A nanobody against a Streptomyces RidA family protein

The target is a RidA family protein from Streptomyces. The binding site is mostly helical and rich in charged side chains.

Target sequence: MTDSVRRLASENPWEESFGYSRAVELPTGLVLVSGCTSTVGGQISAGGPYEQAVTAFGVAIDALKELGLGREHVVRTRMYLTHARDVEDVGRAHKELFGEVRPAASMLIVSGFVDPSLVVEVEVEAYRGGAG

Starting nanobody: QVQLVESGGGLVQVGGSLRLSCVVSGSIDLILGLGWYRQAPGKRREMVADINNDGKTFYAGSVKGRFTISRDNAKKTSYLQMNNVKPEDTGVYYCRLDGYKFYWGQGTQVTVSS

Co-folded model of the target and the binder:
């Protein structure tokens, strides 16, 4: 037995380069998912802020599924946007995905992302006991 | 209007195989996953397998290597192939569509007998 923290990797090469995981699960059942964007398989999905948010949250939810969890276990979301005008579109995506789950949530305007074609990045935290 | 109908449950001997089907009908605008959950008596409903819109599959550790989830988009059908079944696989199996909300089928009983 090496460590009670469980770490999930993905195919994102930045994880190896910068020394981080797609997600970690603590012994308490708290799960932290690293920032996700609409970059899937090395390609940024076409689409505006709504579509990027849905795709980005989809990546985070897939990471939870690798751990046997799902959208219903999400207790915290953070949404980082480059443009205030996109708040309504990203908020709509969040409502559609989490309107029944109702996690703690933050929406923040940031100056930008590493790839300038990205307009949204999301973070998700989950709890293994959170769906009951 | 979304409806999920499971079929294929029944009695199966330990070490045997069974194939569950779930047919999805109705209109839906968002799909994050189409999966299978199970509930044994006195236990919480747990995920068994899921397949997302991109075709990526996810499995509970207790069924990896024994169960295979697949889908047929033309028939709007998900399949769960259950191989080398064990007594602990006994339970009611539910199909779930992960859309704007969670849509559930009525469930199909799987009973593993020795």
């Amino acid at each position: 037995m090496t460590d009670s923290v469980r770490r999930l990797a993905s195919e994102n090469p930045w994880e190896e380069s910068f020394g981080y995981s797609r997600a970690v699960e603590l012994p308490t059942g708290l799960v932290l998912v690293s920032g996700c964007t609409s970059t899937v398989g090395g390609q940024i999905s076409a689409g505006g802020p709504y579509e990027q948010a849905v795709t980005a949250f989809g990546v985070a939810i897939d990471a939870l599924k690798e751990l046997g969890l799902g959208r219903e276990h999400v207790v915290r979301t953070r949404m980082y946007l480059t443009h205030a005008r996109d708040v309504e579109d990203v908020g709509r995506a969040h409502k559609e995905l989490f309107g029944e789950v109702r996690p703690a949530a933050s929406m923040l305007i940031v100056s930008g992302f590493v790839d300038p074609s990205l307009v949204v990045e999301v973070e998700v935290e989950a709890y293994r006991g959170g769906a009951g | 209007q979304v409806q999920l109908v499971e079929s294929g449950g029944g009695l199966v001997q330990v070490g045997g195989s069974l194939r569950l089907s779930c047919v999805v009908s109705g209109s839906i605008d968002l799909i994050l996953g189409l999966g299978w959950y199970r509930q044994a008596p006195g236990k919480r409903r747990e995920m068994v397998a899921d397949i997302n819109n991109d075709g990526k599959t996810f499995y509970a550790g207790s069924v990896k290597g024994r169960f295979t989830i697949s889908r047929d988009n033309a028939k709007k059908t998900s399949y769960l192939q259950m191989n080398n079944v064990k007594p602990e696989d006994t339970g009611v199996y539910y199909c779930r569509l992960d859309g704007y909300k969670f849509y559930w089928g009525q469930g199909t009983q799987v009973t593993v007998s020795s």

Residues are numbered sequentially along each chain, not by an antibody scheme. Every structure and effect here is computed rather than measured. All mutations are in the nanobody, and each mutant is built from, and compared with, the best design so far.

1. Does the mutant with Asp98 to Trp and Tyr100 to Ile, both in CDR3, gain or lose affinity? Prediction: It loses a great deal. Asp98 forms a salt bridge with target Arg71, which Trp cannot replace, and Tyr100 rests against target Glu96. The mutant has no reliable pose, and either mutation could be responsible.

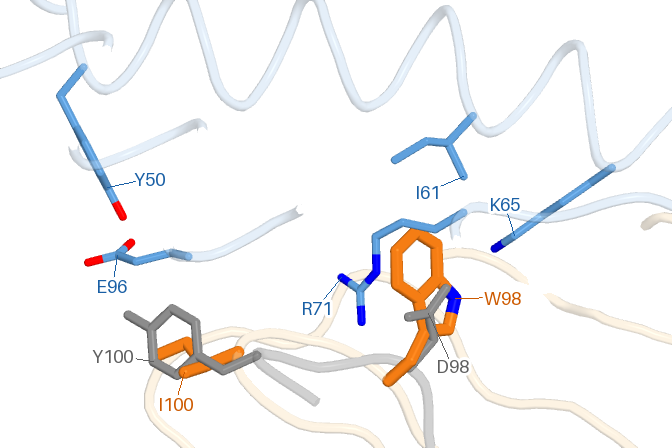
Asp98 to Trp and Tyr100 to Ile, overlaid on the earlier pose near target Arg71 and Glu96, with old side chains gray, new ones orange and target residues blue. Only one of the repeated predictions is pictured each time, with dashes for its possible hydrogen bonds; only those that persist from model to model count as bonds in the text.

2. Is binding diminished by Asn52 to His in CDR2 with Lys101 to Asp in CDR3? Prediction: Yes, greatly. Asn52 hydrogen-bonds to target Asp62, and Lys101 lies against target Glu100. The mutant cannot be placed with confidence. His may spoil the hydrogen bond, or Asp may repel the glutamate.

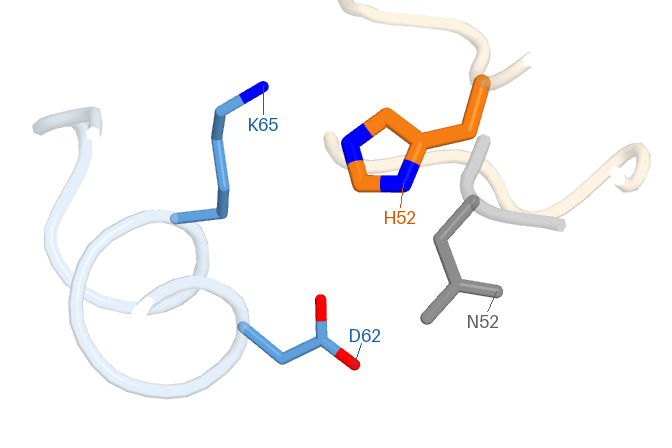
Asn52 to His, with target Asp62 and Lys65.

3. What is the verdict on Arg96 to Tyr in CDR3: tighter, looser or the same binding? Prediction: Looser. Arg96 pairs with target Glu72, whereas Tyr96 makes no lasting contact. The nanobody's Tyr37 gains a hydrogen bond to that glutamate, but a neutral partner apparently cannot make up for the salt bridge.

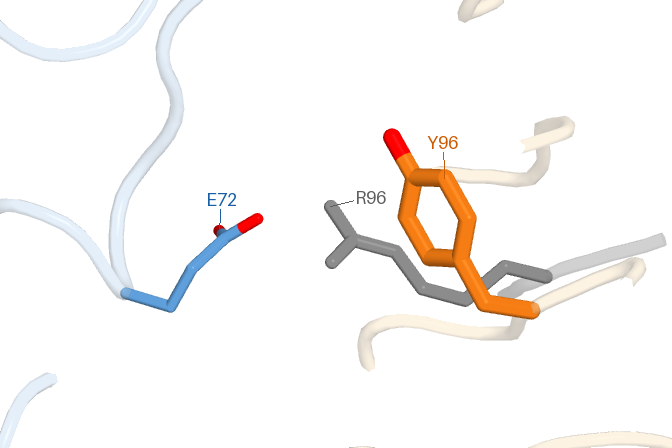
Arg96 to Tyr, with target Glu72.

4. Does the Asp98 to Gly mutant gain or lose affinity? Prediction: It loses heavily. Gly removes the carboxylate that pairs with target Arg71, and no dependable pose emerges. The missing charge is a likely cause, though Gly may also make CDR3 too flexible.

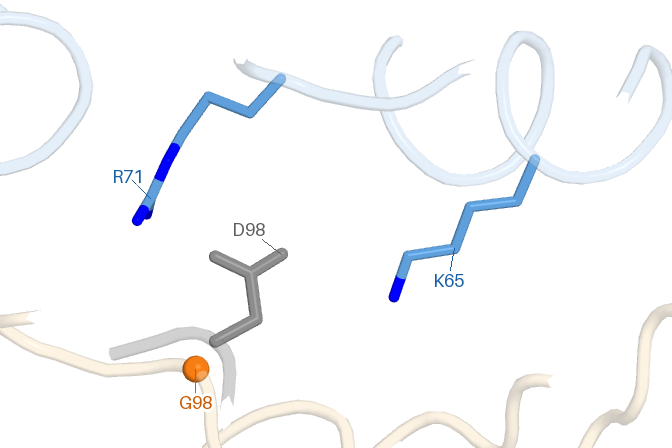
Asp98 to Gly, overlaid on the earlier pose with target Lys65 and Arg71.

5. Is binding weakened by Phe58 to Glu in CDR2 with Phe102 to Gly in CDR3? Prediction: Yes, severely. Phe58 lies across target Asp62, Lys65 and Glu66, while Phe102 covers target Arg71 and Glu72. Rings can pack against the carbon stems of such charged side chains. With both rings gone, the pose is uncertain and the blame cannot be divided.

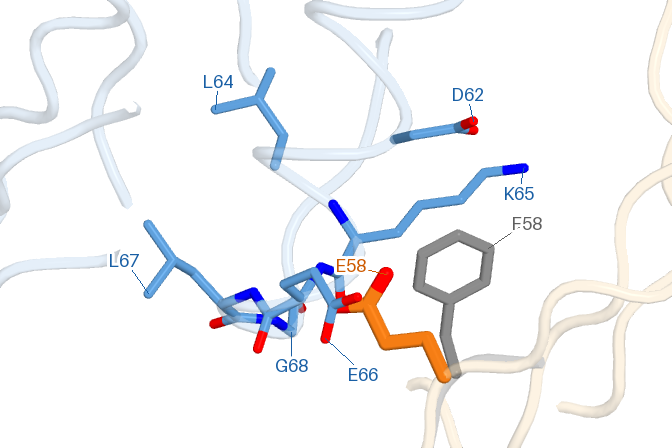
Phe58 to Glu, overlaid on the earlier pose near target Asp62, Lys65 and Glu66.

6. With Gly99 to Glu and Phe102 to Ser in CDR3, is binding tighter, looser or the same? Prediction: Looser. Position 99 keeps its backbone hydrogen bond to target Arg71, and both Ser102 and the nanobody's Tyr100 backbone add hydrogen bonds to that arginine. However, the ring's packing is lost, and the nanobody's Arg96 now sits near the like charge of target Arg71. These costs may outweigh the new bonds.

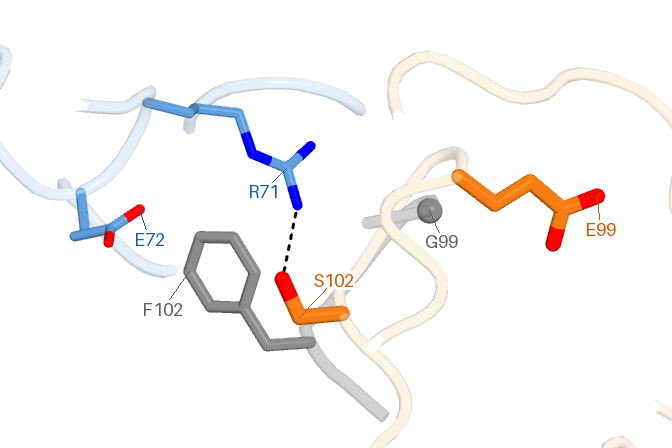
Gly99 to Glu and Phe102 to Ser, with target Arg71 and Glu72.

7. Does Leu32 to Val in CDR1 with Phe58 to Tyr raise or lower affinity? Prediction: It lowers it sharply. Leu32 packs against target Arg71 and Leu97, and its backbone hydrogen-bonds to target Lys65; Val32 only grazes these and target Ile61. Tyr58 meets the same residues as Phe58. The contacts do not readily explain so large a loss.

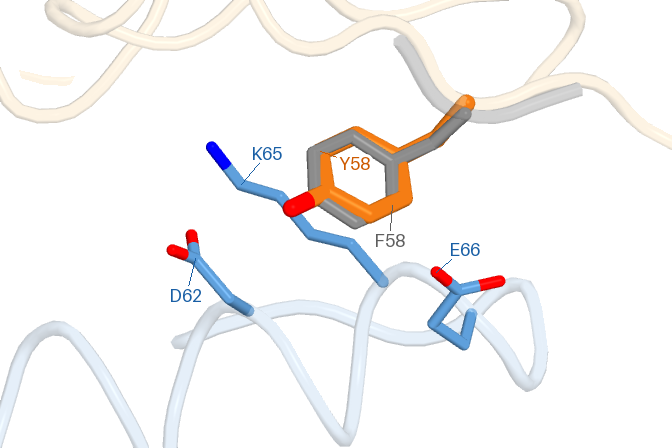
Phe58 to Tyr, with target Asp62, Lys65 and Glu66.

8. Is binding diminished in the Asp98 to Ala mutant? Prediction: Yes, greatly. The salt bridge to target Arg71 is again impossible, and the pose is unresolved. Ala is less flexible than Gly, so the feature shared with Gly and Trp, a missing negative charge, is the likelier explanation.

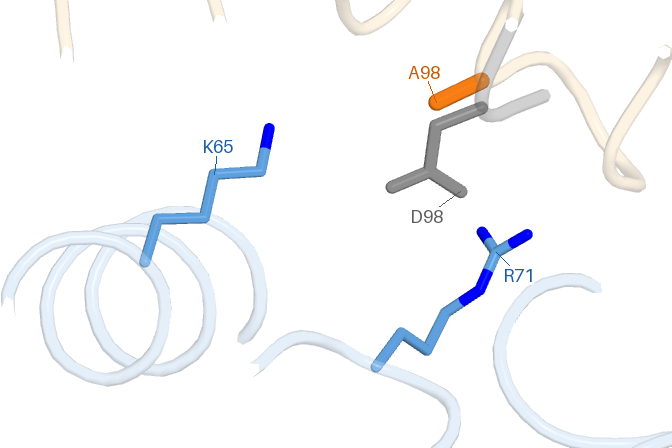
Asp98 to Ala, overlaid on the earlier pose with target Lys65 and Arg71.

9. What is the verdict on Phe58 to Arg: tighter, looser or the same? Prediction: Much looser. Arg might seem suited to target Asp62 and Glu66, but target Lys65 is there too, and no convincing pose appears. Given the Glu and Tyr mutants as well, this spot seems to prefer a plain nonpolar ring.

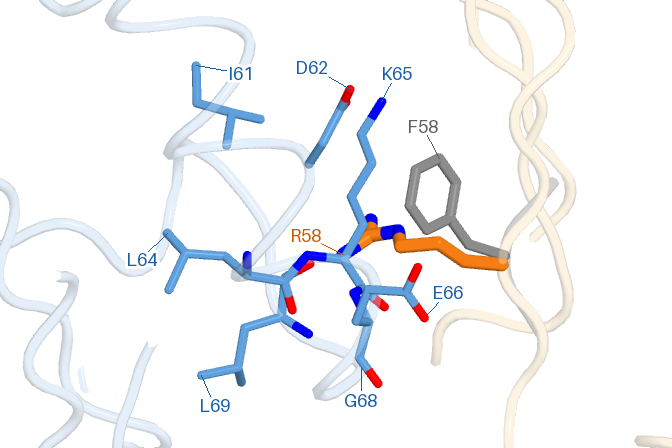
Phe58 to Arg, overlaid on the earlier pose near target Asp62, Lys65 and Glu66.

10. Does the mutant with Asn52 to Leu and Lys56 to Asn, both in CDR2, gain or lose affinity? Prediction: It loses a great deal. Leu cannot make the side-chain hydrogen bond to target Asp62, and Asn cannot keep the salt bridge from Lys56 to target Glu66. The mutant has no trustworthy pose, and either loss could be the reason.

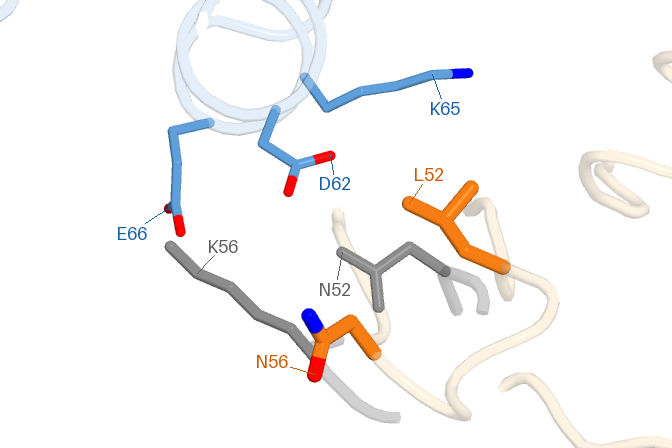
Asn52 to Leu and Lys56 to Asn, with target Asp62, Lys65 and Glu66.

11. Is binding diminished by Leu32 to Val alone? Prediction: No, it is enhanced. Val32 keeps the backbone hydrogen bond to target Lys65 and packs against target Ile61 instead of Arg71 and Leu97. The nanobody's Leu30 also gains contact with target Glu96, so the shorter side chain may let CDR1 settle better. This points to Tyr58 as the liability in mutant 7. The Val32 mutant becomes the best design so far.

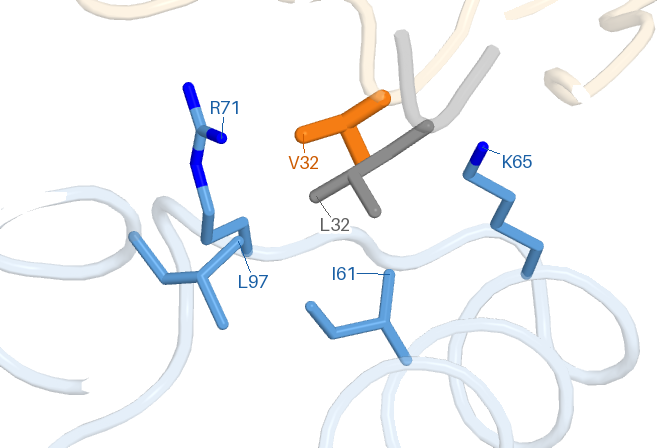
Leu32 to Val, with target Ile61, Lys65, Arg71 and Leu97.

12. With Leu30 to Glu in CDR1 and Asp50 to Ser in CDR2, is binding tighter, looser or the same? Prediction: Far looser. Leu30 packs against target Glu96, and Asp50 forms a salt bridge with target Lys65. The mutant cannot be positioned reliably. Placing acid beside acid and removing a charge pair could both hurt.

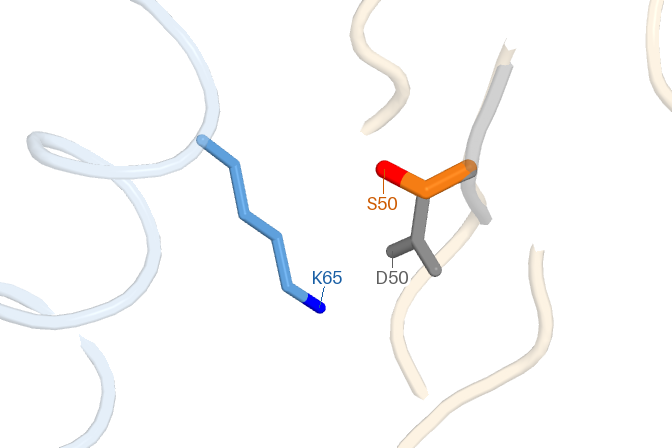
Asp50 to Ser, overlaid on the earlier pose with target Lys65.

13. Does Gly99 to Tyr with Phe102 to Asp raise or lower affinity? Prediction: It lowers it steeply. The Gly99 backbone bonds to target Arg71, and Phe102 now covers target Arg71, Glu72 and Val101. The mutant's pose is in doubt. Like Gly and Ser, Asp lacks that broad packing surface, though Tyr99 may also crowd the loop.

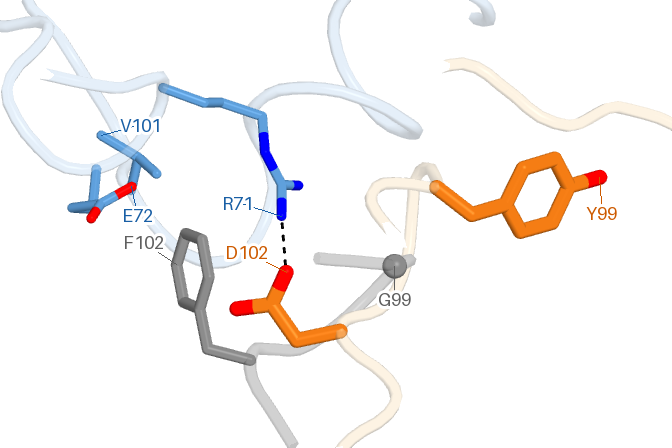
Gly99 to Tyr and Phe102 to Asp, with target Arg71, Glu72 and Val101.

14. Is binding weakened by Gly33 to Thr in CDR1 with Asp50 to Pro? Prediction: Yes, severely. Gly33 just brushes target Lys65, the salt-bridge partner of Asp50, and the mutant finds no secure pose. Pro, like Ser, removes the charge, but backbone strain or the bulk of Thr33 could also contribute.

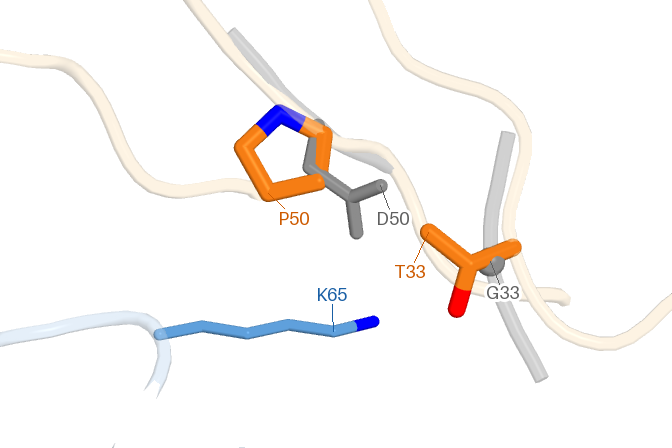
Gly33 to Thr and Asp50 to Pro, overlaid on the earlier pose with target Lys65.

15. What is the verdict on Leu34 to Ile in CDR1 with Tyr100 to Thr: tighter, looser or the same? Prediction: Tighter. Neither Leu34 nor Ile34 holds a contact with the target, and Thr100 packs against target Glu96 as Tyr did. The ring appears dispensable, but the contacts do not explain the gain or assign it to either mutation. Both enter the best design so far.

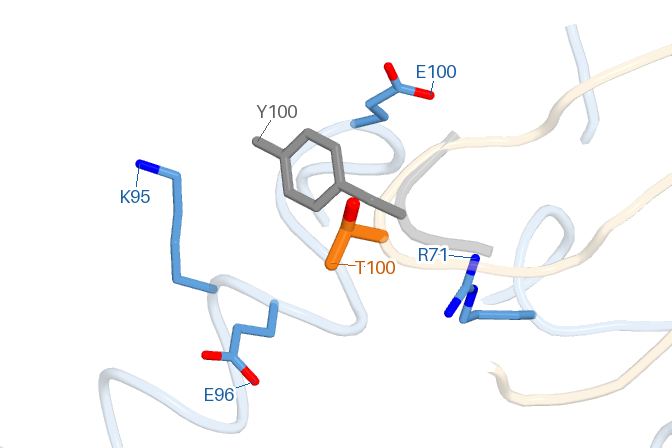
Tyr100 to Thr, with target Arg71, Lys95, Glu96 and Glu100.

16. Does the mutant with Val32 to Leu and Thr100 to Ile gain or lose affinity? Prediction: It loses affinity. Val32 now touches the target only lightly, whereas Leu32 packs against target Arg71 and Leu97. Ile100 merely skims target Arg71, Glu96 and Glu100, giving up the firmer contact of Thr with Glu96. Either may cost something, and mutant 11 already favors Val over Leu.

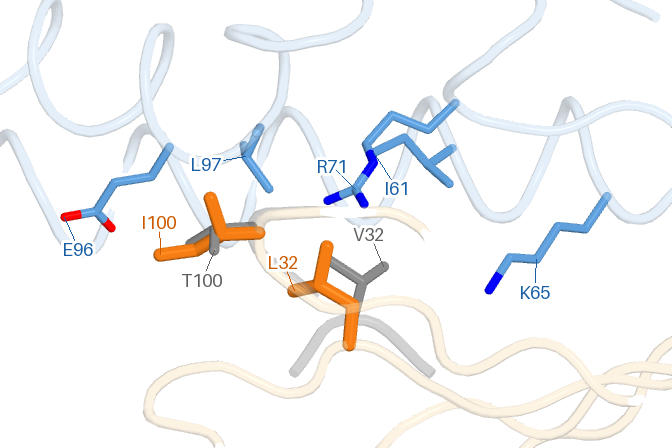
Val32 to Leu and Thr100 to Ile, with target Ile61, Arg71, Glu96 and Leu97.

17. Is binding diminished by Ile28 to Val in CDR1 with Asp54 to Lys in CDR2? Prediction: No, it is enhanced. Neither original residue keeps a target contact, nor does Val28, and Lys54 only grazes target Thr55. A positive charge may suit this acid-rich surface, but the contacts do not establish a cause. Both mutations are kept.

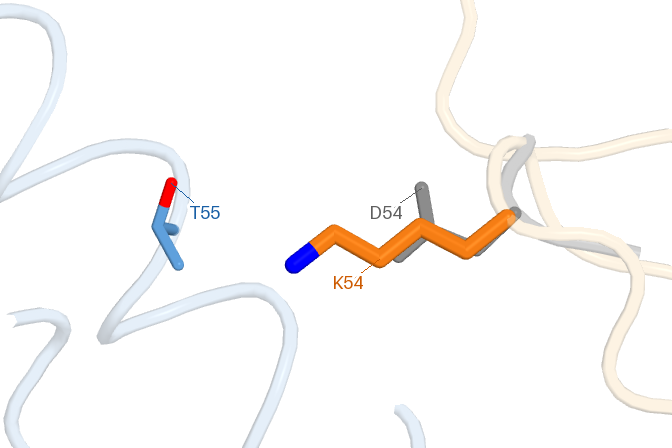
Asp54 to Lys, with target Thr55.

Mutant 17 is the best overall, with a confidently modelled interface and far better predicted binding than the start. It carries Ile28 to Val, Leu32 to Val, Leu34 to Ile, Asp54 to Lys and Tyr100 to Thr.

Final nanobody: QVQLVESGGGLVQVGGSLRLSCVVSGSVDLIVGIGWYRQAPGKRREMVADINNKGKTFYAGSVKGRFTISRDNAKKTSYLQMNNVKPEDTGVYYCRLDGTKFYWGQGTQVTVSS

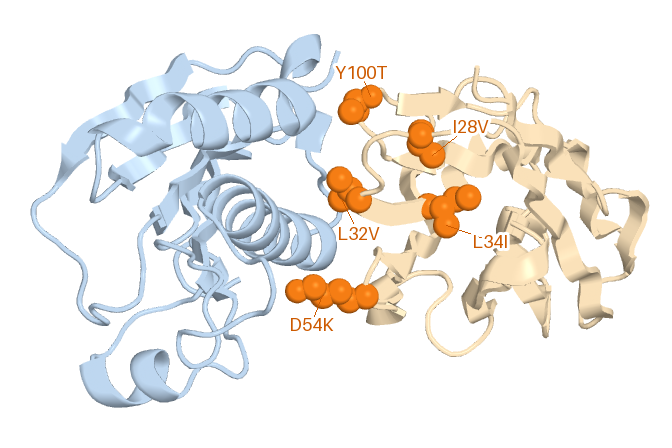
The final complex, with the target pale blue, the nanobody pale orange and side chains that differ from the start as orange spheres.

What, then, does this target want? The predictions favor matched charges: nanobody Asp98 against target Arg71, Arg96 against target Glu72, Asp50 against target Lys65 and Lys56 against target Glu66, along with a hydrogen bond from Asn52 to target Asp62. They also favor nonpolar rings at nanobody positions 58 and 102, lying over the target's charged side chains. The evidence is most direct for Asp98, Arg96 and Phe58, since the others change only in pairs.

Around this core, the favored design has the smaller Val at position 32, Leu30 and Thr100 against target Glu96, Lys101 against target Glu100, and the Gly99 backbone bonded to target Arg71. The predictions argue against removing a salt bridge, swapping either Phe for a charged, polar or tiny residue, and probably placing acids beside the target's glutamates. They favor keeping the core intact and adjusting its edges.